Client: The target is the sulfur relay protein TusB from the Asgard group.

Target sequence: MSHSRVVVDMMKYLIWLSSDCRDLTEIVGALKKGGHEVGILLVQDGTYLADKGCSESKKLKEFGTKLYASKHHVEERGIGNRLTTVVELVDVGKVVDVIMEEYDKVISL

Starting minibinder: MSLEKLEERLKRLKEIIEGFDKLEKVGSGYAVLYDKKTNKITPLSPPKNEEEYKLYVKDQKELFELMKEYYEVEIKLAKQ

Consultant: All structures and outcomes here are computed predictions, and none has been measured.

Client: What do R9E, R12T and Y30H do to the binder?

Consultant: Predicted affinity falls sharply. In the parent sequence, R9 forms salt bridges with the target's D97 and E101, R12 rests on its M100, and Y30 hardly reaches it. The candidate has no reliable pose, but glutamate facing those acids would plausibly be repelled.

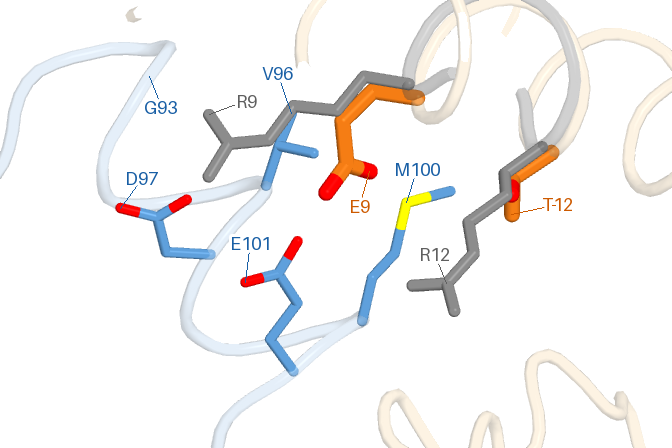
R9E and R12T overlaid on the parent pose near target D97, M100 and E101, with old side chains gray, new ones orange and target residues blue. Only one of the repeated predictions is pictured each time, with dashes for its possible hydrogen bonds; the text follows the consensus of the predictions, so the two can differ.

Client: How about L33E with D59Y?

Consultant: They are expected to reduce affinity. Strand residue L33 originally lies against the target's K105, while D59 grazes its Q44. Lost nonpolar packing may matter, though the new placement is too uncertain to tell.

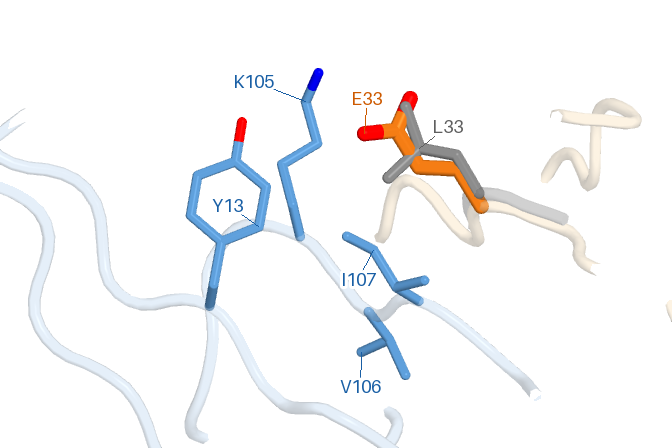
L33E beside target Y13, K105 and I107.

Client: And Y30D, F64Q and Y71A?

Consultant: This candidate is expected to be a much weaker binder, with no dependable pose. F64 and Y71, on the second helix, had covered the target's W16 and V96. Removing their rings, along with the peripheral Y30, probably strips away hydrophobic surface.

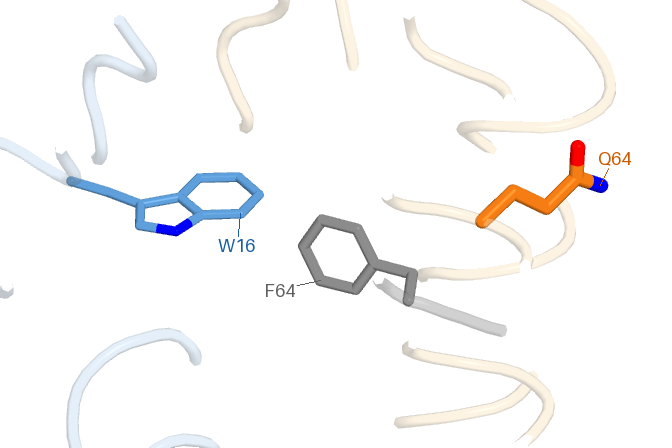
F64Q overlaid on the parent pose beside target W16.

Client: What follows from Q60S and Y70V?

Consultant: Predicted affinity falls. Q60 had packed against the target's W16 and hydrogen-bonded to its S18 and S108, while Y70 touched its V92. Shorter side chains may not reach, although the candidate's position is unresolved.

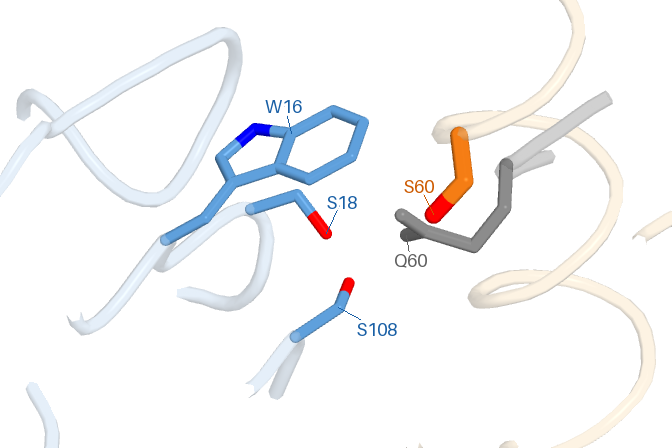
Q60S near target W16, S18 and S108.

Client: What about A31K and Y71V?

Consultant: Predicted affinity rises substantially, making this the parent sequence. A31 only brushed the target, whereas lysine packs against its L109, despite the like charge of its nearby R22. V71 largely withdraws from target V96, while the binder's L33 and L66 pick up target I107 and V92. Better overall seating may explain the gain, but neither change is isolated.

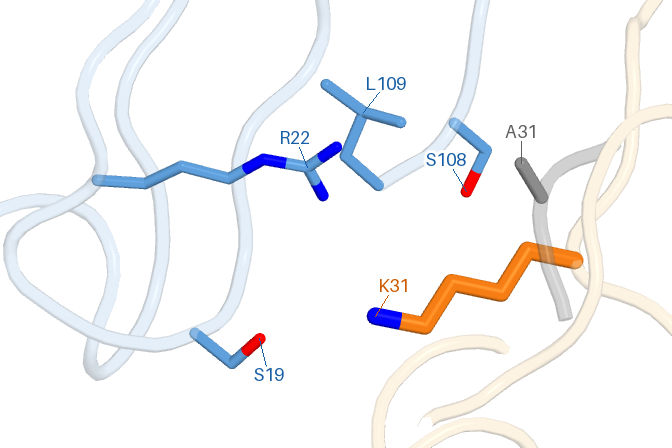
A31K near target R22, S108 and L109.

Client: How do V32L, Y34M and D35H fare?

Consultant: They are expected to reduce affinity greatly. This binder strand had paired with the target's strand, with backbone hydrogen bonds from V32 to target S108 and Y34 to target V106, plus a salt bridge from D35 to target K105. All of these disappear, suggesting that the pairing anchors the interface.

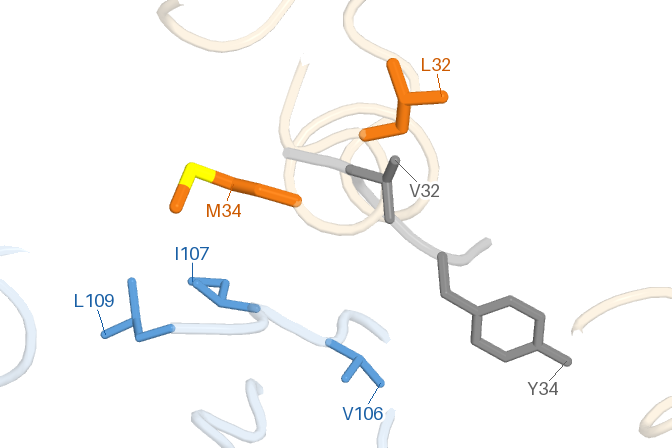
Y34M and V32L near target V106, I107 and L109, with the old binder overlaid on the new pose.

Client: Suppose we combine K31A, L33E and D59Y?

Consultant: A far weaker binder is expected. A31 loses most of its contact with target L109, and Y59 meets target Q44 much as aspartate did. E33 gains a salt bridge with target K105 but gives up leucine's packing on I107 of the target. The charge pair apparently cannot offset the losses.

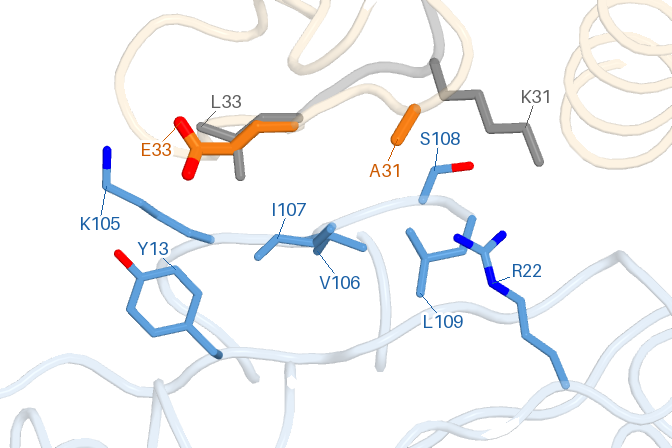
L33E and K31A near target K105, I107 and L109.

Client: What happens with V32A and E52I?

Consultant: Predicted affinity drops steeply. A32 keeps the backbone bond to target S108, and position 52 has no lasting contact either way. The binder's L33 slips off target I107, but contacts explain little here. Alanine favors strands less than valine does, which might contribute.

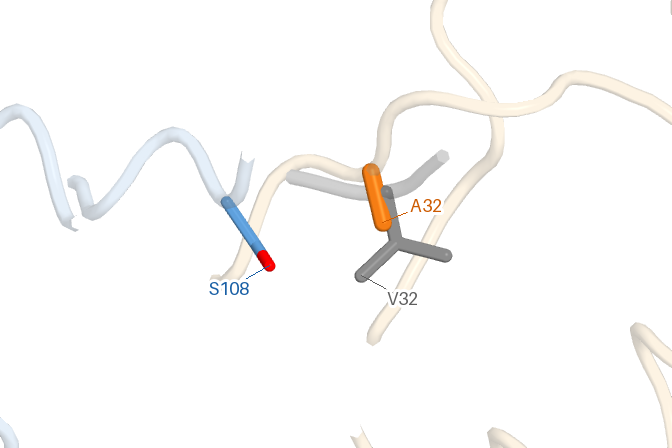
V32A beside target S108.

Client: And R9F, Q60H and L63S?

Consultant: These are expected to reduce affinity severely, and no trustworthy pose emerges. Phenylalanine cannot replace R9's salt bridges to target D97 and E101. Histidine may miss Q60's hydrogen bonds, and serine offers little of L63's packing against target W16 and V43.

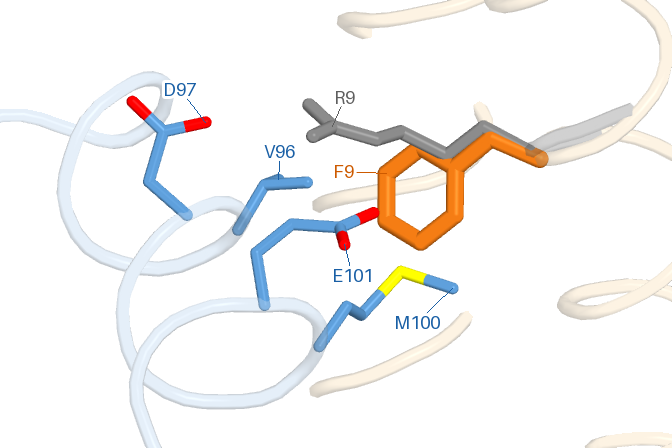
R9F overlaid on the parent pose near target V96, D97 and E101.

Client: What do you make of K31W with M67L?

Consultant: Predicted affinity falls a long way. W31 reaches the target's I27 and I107 as well as L109, while L67 trades methionine's contact with target M100 for W16. Meanwhile, the binder's L33 leaves target I107 and its Y56 loses hold of target S108. The reshaped side chains may unsettle their neighbors.

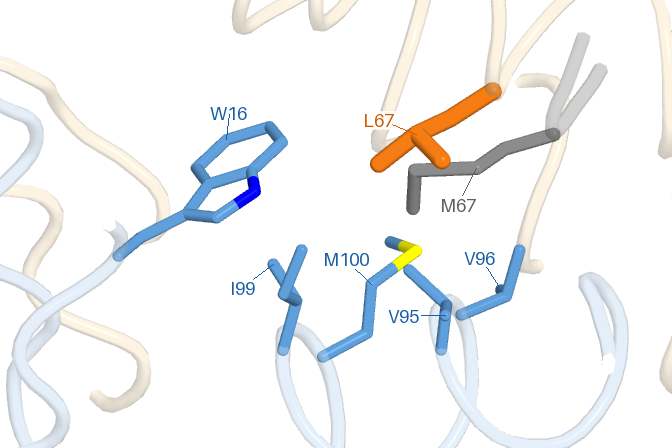
M67L among target W16, V96, I99 and M100.

Client: How about F64Y and L66P?

Consultant: The candidate is expected to be a considerably weaker binder. Y64 keeps target W16 but loses I99, and P66 retains little of leucine's contact with target V92. Proline lacks the backbone hydrogen that a helix needs, so distortion is a plausible cause.

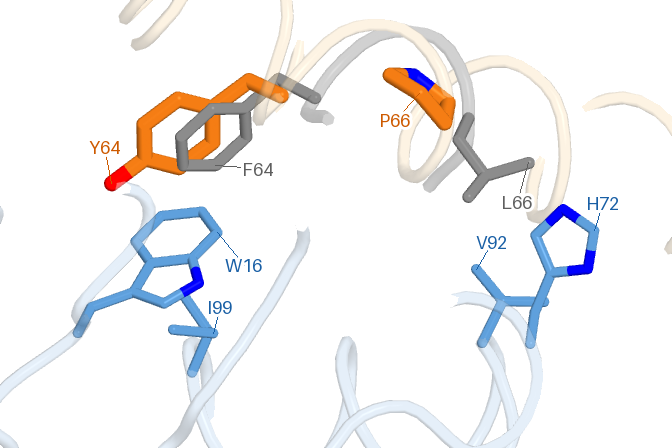
F64Y and L66P near target W16, V92 and I99.

Client: What comes of K36R, Q60R and L63Y?

Consultant: Predicted affinity falls markedly. R36, in a loop, adds a salt bridge to target D104, and Y63 spreads onto target Q44, H73 and V95. However, R60 bonds to target Q44 instead of S18 and S108, and the binder's L66 leaves target V92. The extra bulk may displace the second helix.

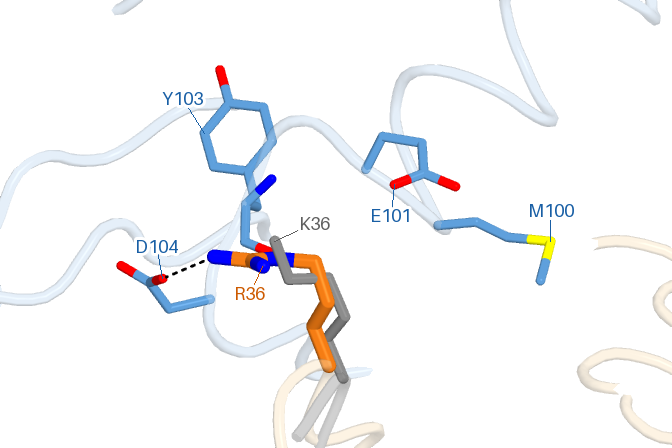
K36R near target M100, E101, Y103 and D104.

Client: And K31E, V32Y and L66F?

Consultant: Together they are expected to reduce affinity heavily. E31 turns the like-charge encounter with target R22 into a salt bridge, Y32 adds packing on target S108, and F66 still meets target V92. The binder's L33 and Y56 lose some packing, but the contacts hardly account for so large a drop.

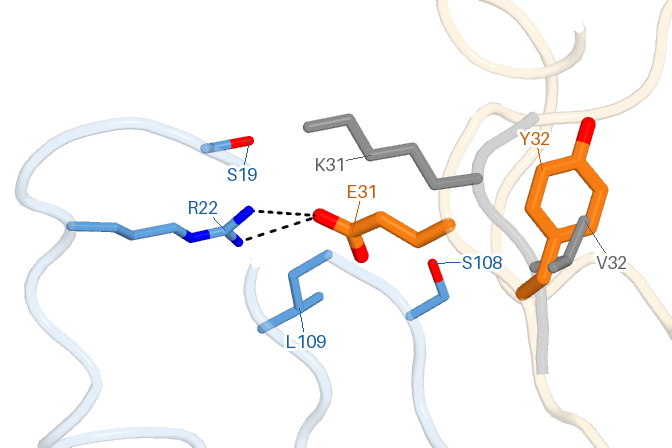
K31E and V32Y near target R22, S108 and L109.

Client: What about K31A, V32I and S45G?

Consultant: This is expected to be a stronger binder, and it becomes the parent sequence. A31 removes the positive charge near target R22, I32 keeps the backbone bond to target S108, and position 45 still has no stable contact. The binder's M67 and Y70 gain target W16 and V96, though L33 loses target I107. Isoleucine, branched like valine, may suit the strand, but the credit cannot be divided.

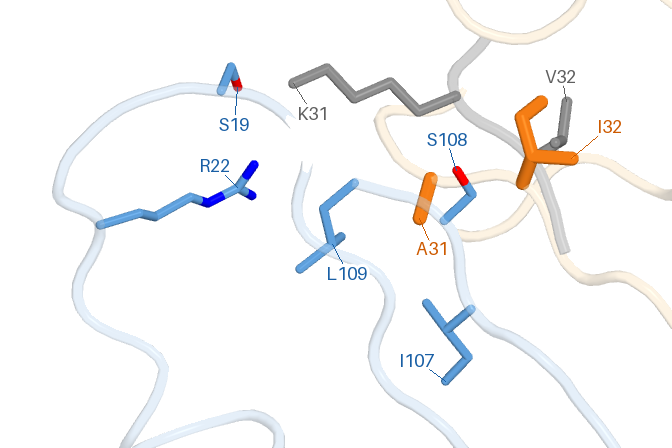
K31A and V32I near target R22, I107, S108 and L109.

Client: How do A31K, Y34W and L63D turn out?

Consultant: Predicted affinity declines sharply. K31 regains target L109, and W34 extends from target V106 to I99 and M100, but the binder's R12 loses its bonds to target M100 and E101. D63 hydrogen-bonds to target Q44 while putting a charge where leucine covered target W16, which is probably costly.

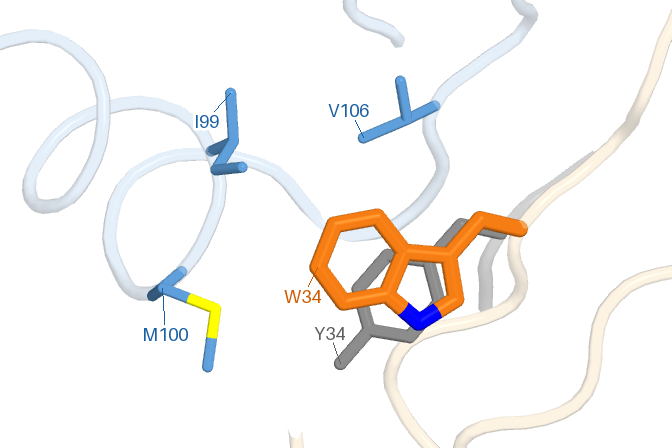
Y34W against target I99, M100 and V106.

Client: And Y34W with K36R and L55K?

Consultant: A much weaker binder is expected. W34 again reaches target I99 and M100, while R36 and K55 gain salt bridges to target E101 and D45. Yet the binder's M67 and Y70 lose target W16 and V96. Tryptophan may crowd this patch, though it never appears as a lone change.

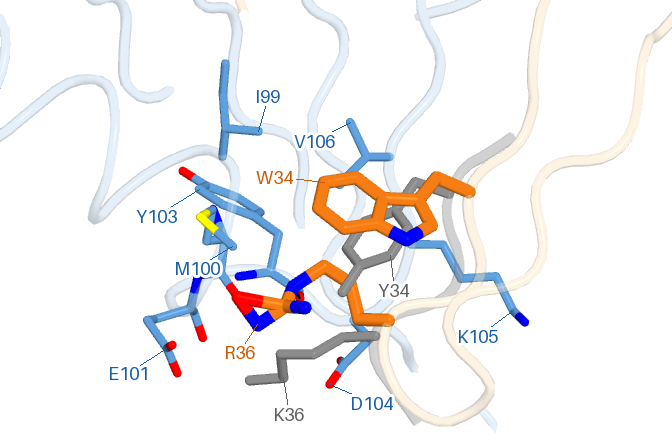
K36R and Y34W near target I99, M100, E101 and V106.

Client: Which design comes out best overall?

Consultant: The one carrying V32I, S45G and Y71V, with position 31 back at alanine. Its modelled interface is confident, and its predicted affinity is far above that of the start.

Final sequence: MSLEKLEERLKRLKEIIEGFDKLEKVGSGYAILYDKKTNKITPLGPPKNEEEYKLYVKDQKELFELMKEYVEVEIKLAKQ

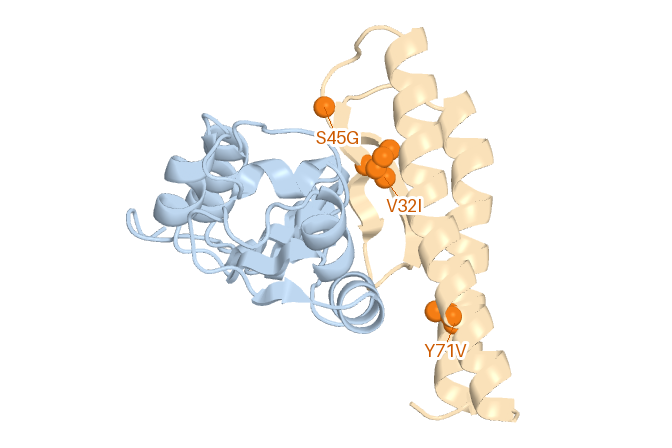
The final complex, with the target pale blue, the binder pale orange and side chains differing from the start as orange spheres.

Client: So what does this target want from a binder?

Consultant: The predictions favor a binder strand paired with the target's D104 to S108. It carries a branched nonpolar residue at 32, leucine at 33, tyrosine at 34, aspartate at 35 for target K105, and lysine at 36.

On the first helix, they favor positive R9 and R12 facing the target's acidic D97 and E101, with L13 and I16 against its M100. On the second, hydrophobic L63, F64, M67 and Y70 cover the target's W16 and its helix from V92 to M100, while Y56 and Q60 hydrogen-bond to its S108.

Since changes always come in groups, the warnings are inferences: avoid losing the charge at 9, putting polar residues at 63 or 64, placing proline in the second helix, or adding bulk at 34. Extra salt bridges do not by themselves ensure higher predicted affinity, so preserve the strand pairing and hydrophobic fit first.